The target is a bacterial carrier domain-containing protein, or possibly one domain of it: MTNEEITGKVQEIFRDVFQAPELVINPEMTANDVDKWDSLTHLTMIARVEEAFGFRFKLKEMVKMKNVGDMLIIINEKVNA

The starting binder is an antibody Fv: VH: QVQLQESGPGLVKPSETLSLTCTVSGFSLDNYNLHWVRQAPGKGLEWLGVIYKGGLTFYNTPFTSRLTISVDTSKNQFSLKLSSVTAADTAVYYCARRVGSSEDHWGQGTLVTVSS VL: EIVLTQSPDFQSVTPKEKVTITCRASQSVSRALHWYQQKPDQSPKLLIKHISELQSGIPSRFSGSGSGTDFTLTINSLEAEDAATYYCQQSLSSPLTFGQGTKLEIK

Predicted structure:
């Protein structure tokens, strides 16, 4: 699965979960950038990503995930391993 | 302390490839995010793209076919290549770390003129 | 892409006066709106991130406000050293975009 395919899937999840239909994700993006990104919607987004890519984030991965770029790297590692 | 320095040829002929290097120090290359931004003479700032750790790249839409951003961590260097240049690509080119964050750092910039 | 439109493009101002620069986004940028200062022949310098968070070393005469699509940079008592071009910048959506700039000159 290419980085473009991964990015596209994550972007659609973000648009839906955060109610931002025109959002184009970028690697620096954090919860501080997005009004609808709170602790509840974060968990919803994580679950949607896990479902879409067929894996579970480990606790240490969740703790170290600072931005969308970190998430995309972890997804790439999980799906192309 | 964080330092970024752009370097490359000041003059590039039309239709050729513009190549720049950003030499960096003062931060870990295990966790990098480096942006390229340009500014045409007398004009505003234009974001070109970013390279994020693991080699992940995002490019501004008009540049996706012409722009390559890369890194050589063994040399502490990031590179920009912009193919098929025209006079419209004449600008000061900046490399910058973590644009829009409290760790925001910019190089001094380097002027590239596209002319016959 | 999110277009940022600044007003005014240019302003000539007397020292000690209050200066207001506006930035209007073509769609909501949530809280991801930042302000840069660029002096002649220098690289841009981050003044304010996330609408109103003043960066370390930036004088308290600078402040930011706004929400959603409408944002304001204020300089409450202009100093001669504040002569520069000011840019708003959004980081909500790729591509990152800058406003066209507002040039301030001292009378």
């Amino acid at each position: 699965m290419t980085n473009e395919e991964i990015t596209g899937k994550v972007q659609e999840i973000f648009r839906d979960v955060f109610q931002a239909p025109e959002l184009v994700i970028n690697p620096e993006m954090t919860a501080n950038d997005v009004d609808k990104w709170d602790s509840l919607t974060h968990l919803t987004m994580i679950a949607r990503v896990e479902e879409a890519f067929g894996f579970r984030f480990k606790l240490k991965e969740m703790v170290k995930m600072k931005n969308v770029g970190d998430m995309l790297i972890i997804i790439n590692e999980k799906v192309n391993a | 302390q964080v330092q970024l320095q752009e370097s490359g040829p000041g003059l590039v002929k039309p239709s050729e490839t513009l190549s720049l290097t950003c030499t960096v120090s003062g931060f870990s290359l295990d966790n990098y995010n480096l942006h390229w931004v340009r500014q045409a003479p007398g004009k505003g700032l234009e974001w070109l793209g970013v390279i994020y750790k693991g080699g992940l790249t995002f490019y501004n839409t008009p540049f996706t076919s012409r722009l390559t951003i890369s890194v050589d961590t063994s040399k502490n260097q990031f590179s920009l290549k912009l193919s098929s240049v025209t006079a419209a690509d004449t600008a000061v080119y900046y490399c910058a770390r973590r644009v829009g964050s409290s760790e925001d750092h910019w190089g001094q910039g380097t002027l590239v003129t596209v002319s016959s | 892409e999110i277009v940022l439109t600044q007003s005014p493009d240019f302003q000539s101002v007397t020292p000690k006066e209050k200066v207001t620069i506006t930035c209007r986004a073509s769609q909501s940028v949530s809280r991801a709106l930042h302000w840069y200062q660029q002096k002649p022949d220098q690289s841009p310098k981050l003044l304010i991130k996330h609408i109103s968070e003043l960066q370390s070393g930036i004088p308290s005469r600078f402040s930011g406000s706004g929400s959603g699509t409408d944002f304001t940079l204020t300089i409450n008592s202009l100093e001669a050293e504040d002569a520069a071009t000011y840019y708003c910048q959004q980081s909500l959506s790729s591509p990152l975009t800058f406003g066209q700039g507002t040039k301030l000159e001292i009378k």

The site combines loops and helices. The heavy chain covers target Pro27, Glu28 and a patch around Gly69, Asp70 and Leu72, while the light chain meets target Leu23 to Asn26 and Asn32 to Val34. Numbering runs sequentially along each chain rather than by an antibody scheme. Every structure and every shift in binding described here is computed from predicted interfaces, not measured.

Round 1 applies heavy-chain Leu56Glu and light-chain Leu92Phe to the starting design. The first leucine rests against target Asn3 and Leu72; the second touches target Leu23, Asp33 and Val34 and hydrogen-bonds to Asn26 through its backbone. The variant is predicted to bind far more weakly and cannot be placed reliably. A charge beside target Leu72 may be costly, but the two edits cannot be judged separately.

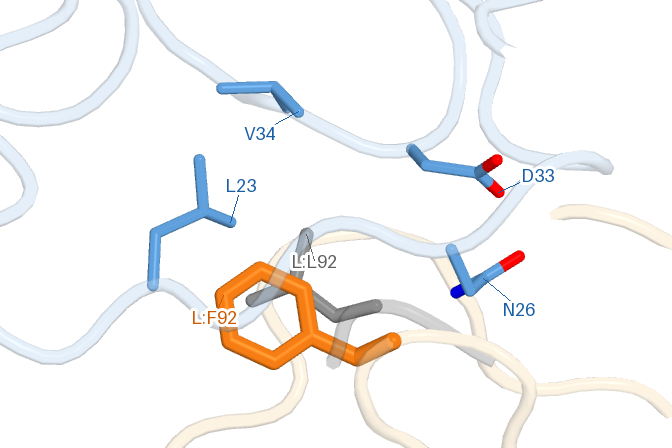
Light-chain Leu92Phe, with the old side chain gray, the new one orange, and target Leu23, Asn26, Asp33 and Val34 blue. The close-ups each come from a single predicted structure, whose polar contacts are dashed; a bond that most other predictions lack is treated as absent in the text.

Round 2 tries light-chain Ser91Thr/Leu92Ile/Ser93Thr in CDR-L3, a stretch that hydrogen-bonds to target Asn26 and the Val24 backbone. The modelled interface deteriorates severely, leaving no dependable pose. All three new side chains branch close to the backbone, which might distort the loop.

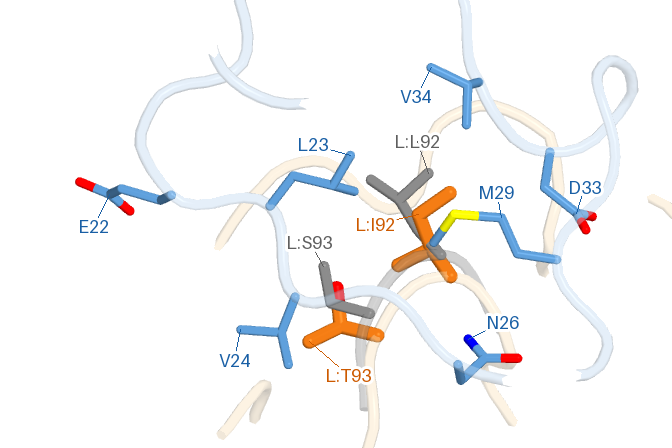
Light-chain Leu92Ile/Ser93Thr near target Leu23, Val24, Asn26 and Val34.

Round 3 combines heavy-chain Phe58Leu with light-chain Ser30His/Ser93Trp. The phenylalanine lies against target Thr7, Pro27 and Leu72. Light-chain Ser30 grazes target Asp33 to Asp35, and light-chain Ser93 bonds to the target Val24 backbone. Predicted binding is much weaker, and the placement is uncertain. Either the lost ring or crowding where the serines stood could be responsible.

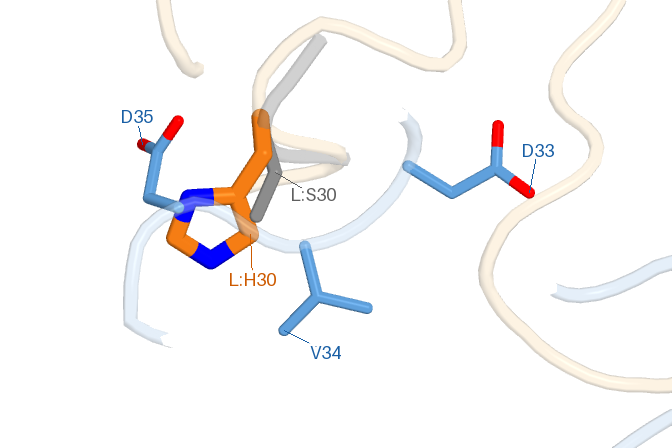
Light-chain Ser30His, overlaid on the earlier pose, beside target Asp33, Val34 and Asp35.

Round 4 makes heavy-chain Leu29Ile/Ser101Asn, in CDR-H1 and CDR-H3, where neither old residue steadily touches the target. The design is predicted to bind far more tightly and becomes the current lead. The isoleucine still has no steady contact, and the asparagine only brushes target Asn32. Heavy-chain His35 takes over from heavy-chain Asn33 in hydrogen-bonding to target Glu28, and packing is added at target Pro27 and Gly69. The edited residues' contacts do not explain so large a gain; the loops may settle differently.

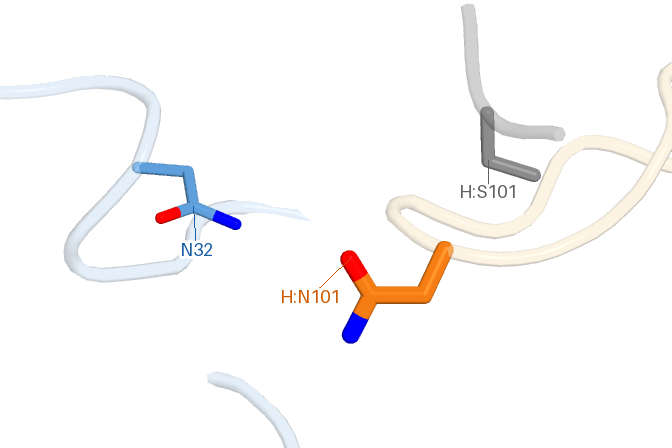
Heavy-chain Ser101Asn near target Asn32, with the old binder overlaid on the new pose.

Round 5 introduces heavy-chain Tyr52Gln/Arg98Ser. The tyrosine covers target Asn67, Gly69, Asp70 and Ile73 and hydrogen-bonds to Asp70, while the arginine forms a salt bridge with target Glu28. The modelled interface deteriorates sharply. Glutamine reaches only target Pro27 and Gly69, and serine scarcely meets Glu28. Losing both a broad ring and a charge pair probably outweighs the hydrogen bonds that Glu28 gains elsewhere.

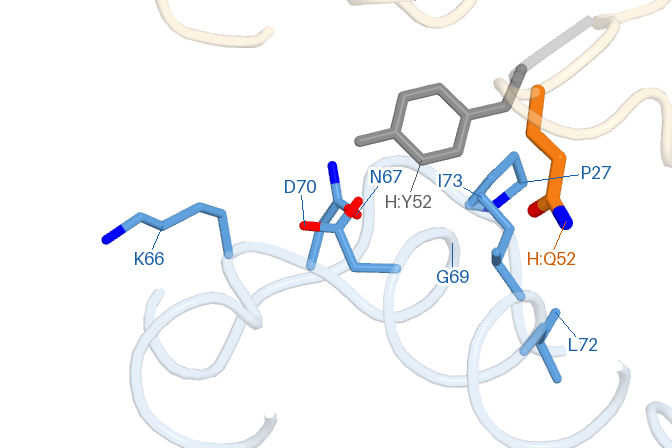
Heavy-chain Tyr52Gln among target Pro27, Asn67, Gly69, Asp70 and Ile73.

Round 6 edits CDR-H3 with heavy-chain Val99Asp/Gly100Ser, at positions lacking steady target contact. The modelled interface improves, and both edits join the current lead. The serine lies against target Thr30 and hydrogen-bonds to Thr30 and Asp33, whereas the aspartate only skims target Glu28 and Asn67. Heavy-chain Asn101 also settles against target Thr30. A small hydroxyl plausibly suits this polar patch, although its effect is not isolated.

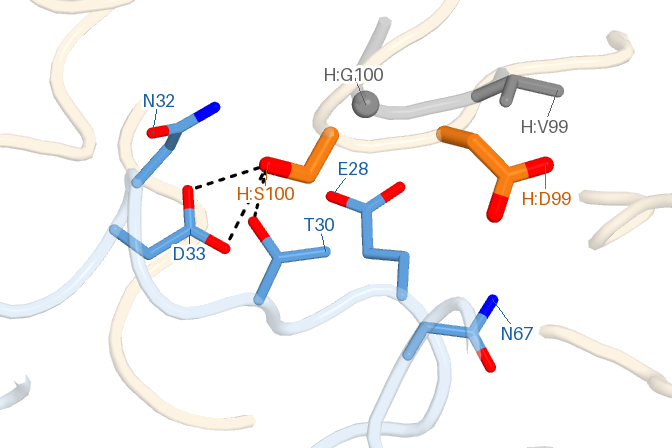
Heavy-chain Val99Asp/Gly100Ser near target Glu28, Thr30, Asp33 and Asn67.

Round 7 pairs heavy-chain Lys53Gly with light-chain Leu92Asp. The lysine forms a salt bridge with target Asp70, touches Ile73 and sits near the like-charged Lys66. The leucine contacts target Leu23 and, through its backbone, Asn26. Predicted binding falls steeply, with no trustworthy pose. Likely costs are the missing salt bridge and a carboxylate facing a nonpolar patch near acidic target Asp33.

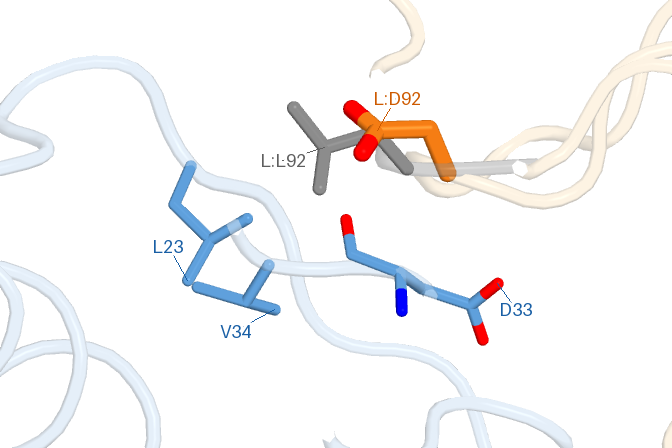
Light-chain Leu92Asp beside target Leu23, Asp33 and Val34.

Round 8 tests heavy-chain Phe58Tyr/Ser100Gly. The ring sits on target Thr7 and Pro27, and the serine bonds to target Thr30 and Asp33. This variant is predicted to bind much more weakly. Tyrosine gains a hydrogen bond to target Thr7 but leaves Pro27, and glycine loses the serine's bonds. The new bond apparently cannot repay these losses.

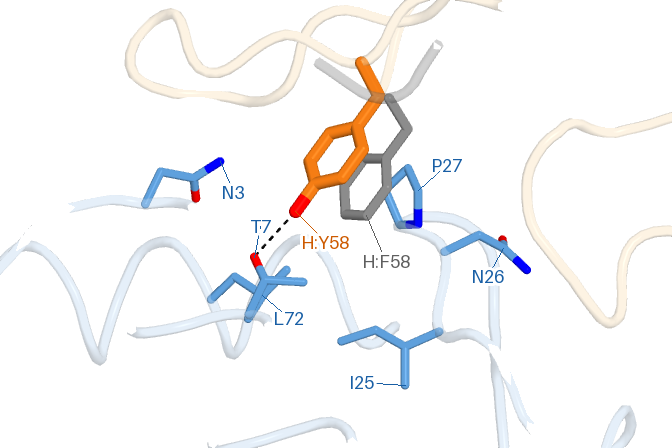
Heavy-chain Phe58Tyr near target Thr7, Pro27 and Leu72.

Round 9 brings heavy-chain Asn33Leu/Leu56Gln. The asparagine touches target Pro27 and Glu28 and bonds to the Pro27 backbone; the leucine meets target Asn3, Gly69 and Leu72. Predicted binding is essentially unchanged, so the current lead stays. Heavy-chain Leu33 keeps the packing without the bond, while the glutamine still touches target Leu72 and bonds to the Gly69 backbone. Gains and losses may simply cancel.

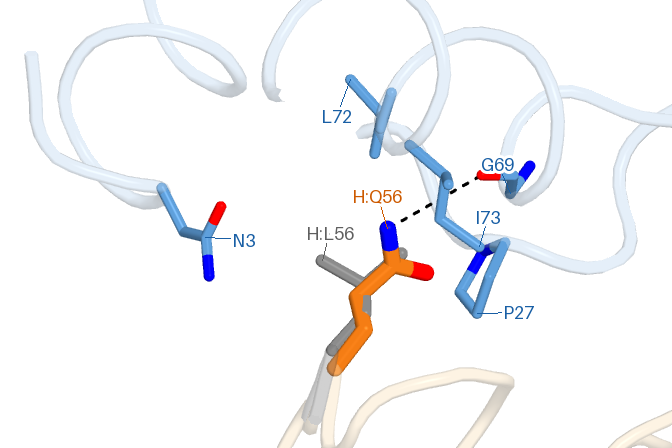
Heavy-chain Leu56Gln beside target Asn3, Gly69 and Leu72.

Round 10 makes heavy-chain Asn31Asp/Tyr52Arg/Arg98Gln. The asparagine grazes target Lys66, the tyrosine covers the patch around target Gly69 and bonds to Lys66 and Asp70, and the arginine pairs with target Glu28. The modelled interface deteriorates. The aspartate stays peripheral. The new arginine forms a salt bridge with target Asp70, but heavy-chain Lys53 loses its own, and the glutamine hardly reaches target Glu28. One charge pair thus seems merely exchanged while another is lost.

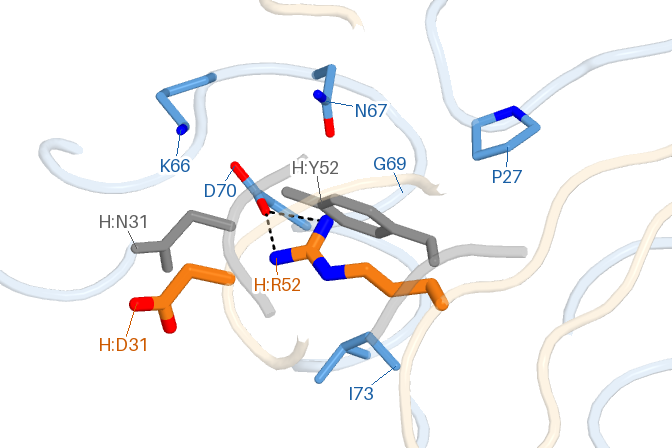
Heavy-chain Asn31Asp/Tyr52Arg near target Lys66, Asp70 and Ile73.

Round 11 combines heavy-chain Ser100Gly/Asn101Gly with light-chain Ala32Ser. The heavy-chain pair hydrogen-bonds to target Thr30, Asn32 and Asp33, and the alanine rests against Asp33. Much weaker binding is predicted. The new serine bonds to target Asp33, but neither glycine holds a steady contact, and light-chain Leu92 loses its bond to target Asn26. Stripping these CDR-H3 side chains probably removes useful anchors and loosens the loop.

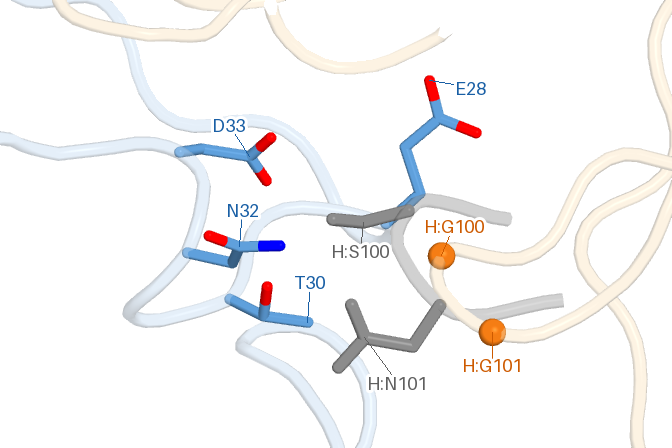
Heavy-chain Ser100Gly/Asn101Gly near target Thr30, Asn32 and Asp33.

Round 12 tries heavy-chain Leu56Arg/Arg98Lys, changing the leucine against target Asn3, Gly69 and Leu72 and the arginine paired with target Glu28. The modelled interface deteriorates greatly, and no reliable arrangement emerges. Lysine keeps the charge but may lack arginine's reach and bonding geometry, and the new arginine may fit the leucine's site poorly.

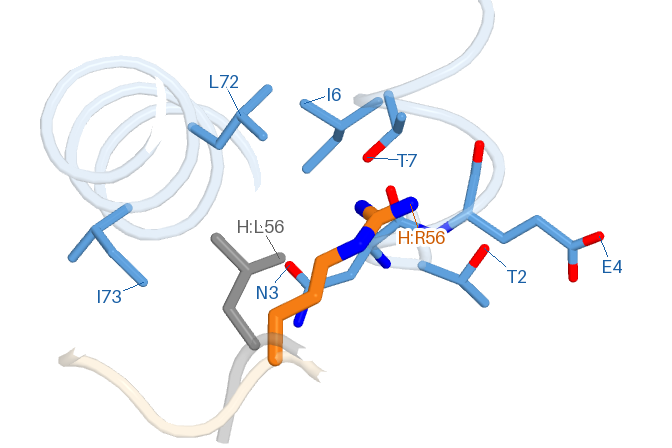
Heavy-chain Leu56Arg, overlaid on the earlier pose, near target Asn3, Thr7, Leu72 and Ile73.

Round 13 changes the same leucine with heavy-chain Leu56Phe and adds light-chain Ser91Tyr, where the serine's backbone bonds to target Asn26. The design is predicted to bind far more weakly, and its contacts cannot be assigned with confidence. Either rigid ring might be hard to accommodate.

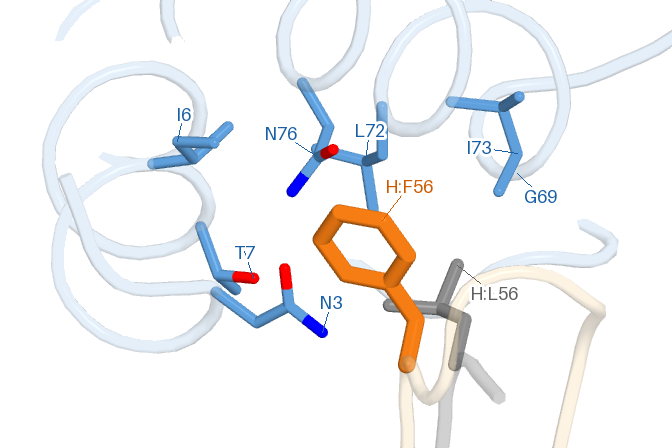
Heavy-chain Leu56Phe among target Asn3, Gly69, Leu72 and Ile73.

Round 14 joins heavy-chain Leu56Ile/Asp99Ser to light-chain His50Tyr. The leucine touches target Asn3, Gly69 and Leu72, and the aspartate skims target Glu28 and Asn67. The histidine lies against target Asn32 and bonds to Asp33. Predicted binding drops heavily, with no settled pose to explain why. Altered branching or loss of the histidine's bond could contribute.

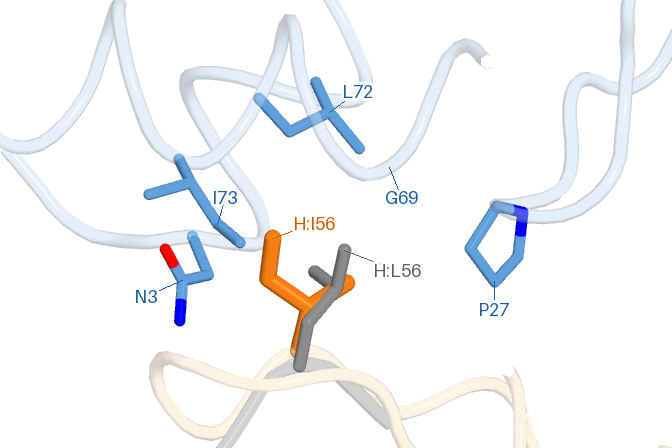
Heavy-chain Leu56Ile beside target Asn3, Gly69 and Leu72.

Round 15 edits CDR-L1 with light-chain Val29Trp/Ser30Asp. The valine brushes target Asp33, and the serine touches target Val34 and Asp35. The variant is predicted to bind more weakly. Tryptophan finds no steady contact, the new aspartate sits close to target Asp35, and light-chain Arg31 loses a backbone bond with target Asp33. Repulsion between the carboxylates is a reasonable suspect.

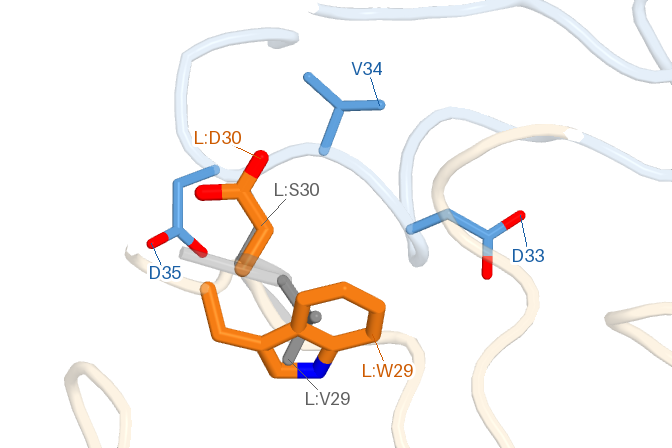
Light-chain Val29Trp/Ser30Asp near target Asp33, Val34 and Asp35.

Round 16 tests light-chain His50Phe/Ser91Asn. The histidine hydrogen-bonds to target Asp33, and the serine's backbone to target Asn26. The modelled interface deteriorates. Asparagine keeps the backbone bond and adds one to target Glu28, while phenylalanine touches target Asn32 and Asp33 without bonding. CDR-H3 also loses contacts with target Thr30. The losses on this polar patch probably outweigh the gain.

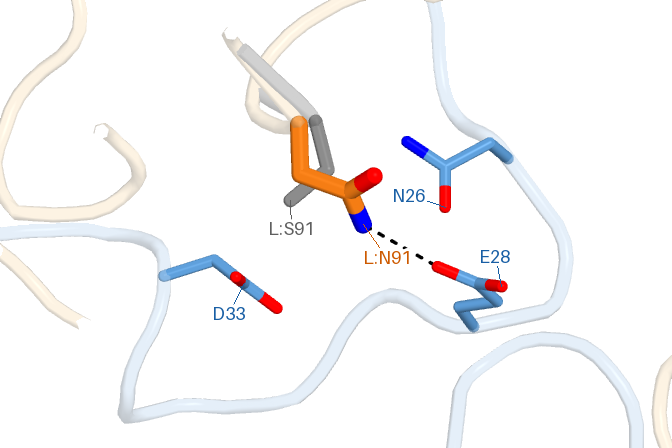
Light-chain Ser91Asn near target Asn26, Glu28 and Asp33.

Round 17 makes light-chain Val29Ala/Ser91Arg/Leu92Phe. The valine grazes target Asp33, the serine and leucine backbones bond to target Asn26, and the leucine touches target Leu23. The design is predicted to bind more tightly and becomes the current lead. The Asn26 bonds disappear, but arginine forms a salt bridge with target Glu28 and phenylalanine spans target Leu23 and Val34. The alanine stays marginal, while light-chain Ser30 gains bonds to the target backbone at Asp33 and Asp35. Charge pairing and nonpolar packing may both help. The same phenylalanine appears in round 1, a reminder that a combination's outcome is no verdict on each edit.

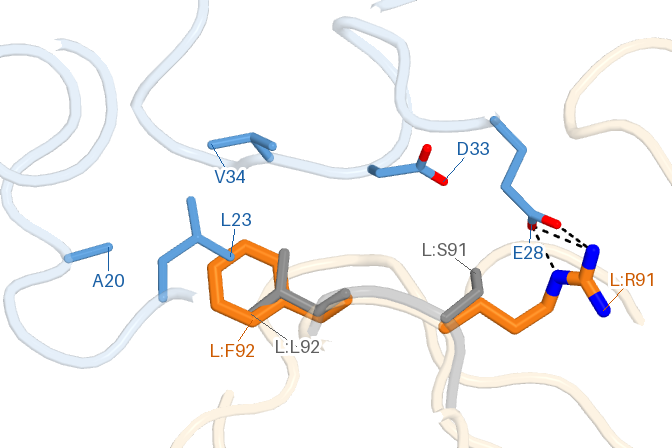
Light-chain Ser91Arg/Leu92Phe near target Leu23, Glu28 and Val34.

This design is the best overall and is predicted to bind far more tightly than the start, with a confidently modelled interface. It carries heavy-chain Leu29Ile/Val99Asp/Gly100Ser/Ser101Asn and light-chain Val29Ala/Ser91Arg/Leu92Phe.

Its sequence is: VH: QVQLQESGPGLVKPSETLSLTCTVSGFSIDNYNLHWVRQAPGKGLEWLGVIYKGGLTFYNTPFTSRLTISVDTSKNQFSLKLSSVTAADTAVYYCARRDSNSEDHWGQGTLVTVSS VL: EIVLTQSPDFQSVTPKEKVTITCRASQSASRALHWYQQKPDQSPKLLIKHISELQSGIPSRFSGSGSGTDFTLTINSLEAEDAATYYCQQRFSSPLTFGQGTKLEIK

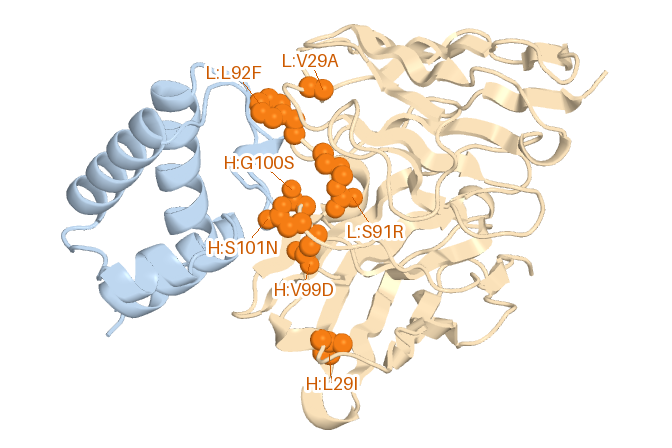
The final complex, with the target pale blue, the binder pale orange and the side chains that differ from the start as orange spheres.

The predictions favor positive charges and hydrogen-bond donors facing this target's acids. Arginines at heavy-chain 98 and light-chain 91, with heavy-chain His35, engage target Glu28, while heavy-chain Tyr52 and Lys53 engage target Asp70. The polar patch of target Thr30, Asn32 and Asp33 appears to suit small polar side chains at heavy-chain 100 and 101 and histidine at light-chain 50.

They also favor well-fitted nonpolar groups: heavy-chain Phe58 on target Thr7 and Pro27, light-chain Phe92 or Leu92 by target Leu23, and heavy-chain Leu56 by target Leu72, where glutamine is tolerated in one pairing. Light-chain Ser93 and Ser94 hold the target Val24 backbone.

Because every round combines edits, the cautions are inferences. The predictions argue against acids at light-chain 30 or 92, glycine at heavy-chain 100, charged, aromatic or beta-branched residues at heavy-chain 56, and giving up heavy-chain Tyr52 or the salt bridges to target Glu28 and Asp70.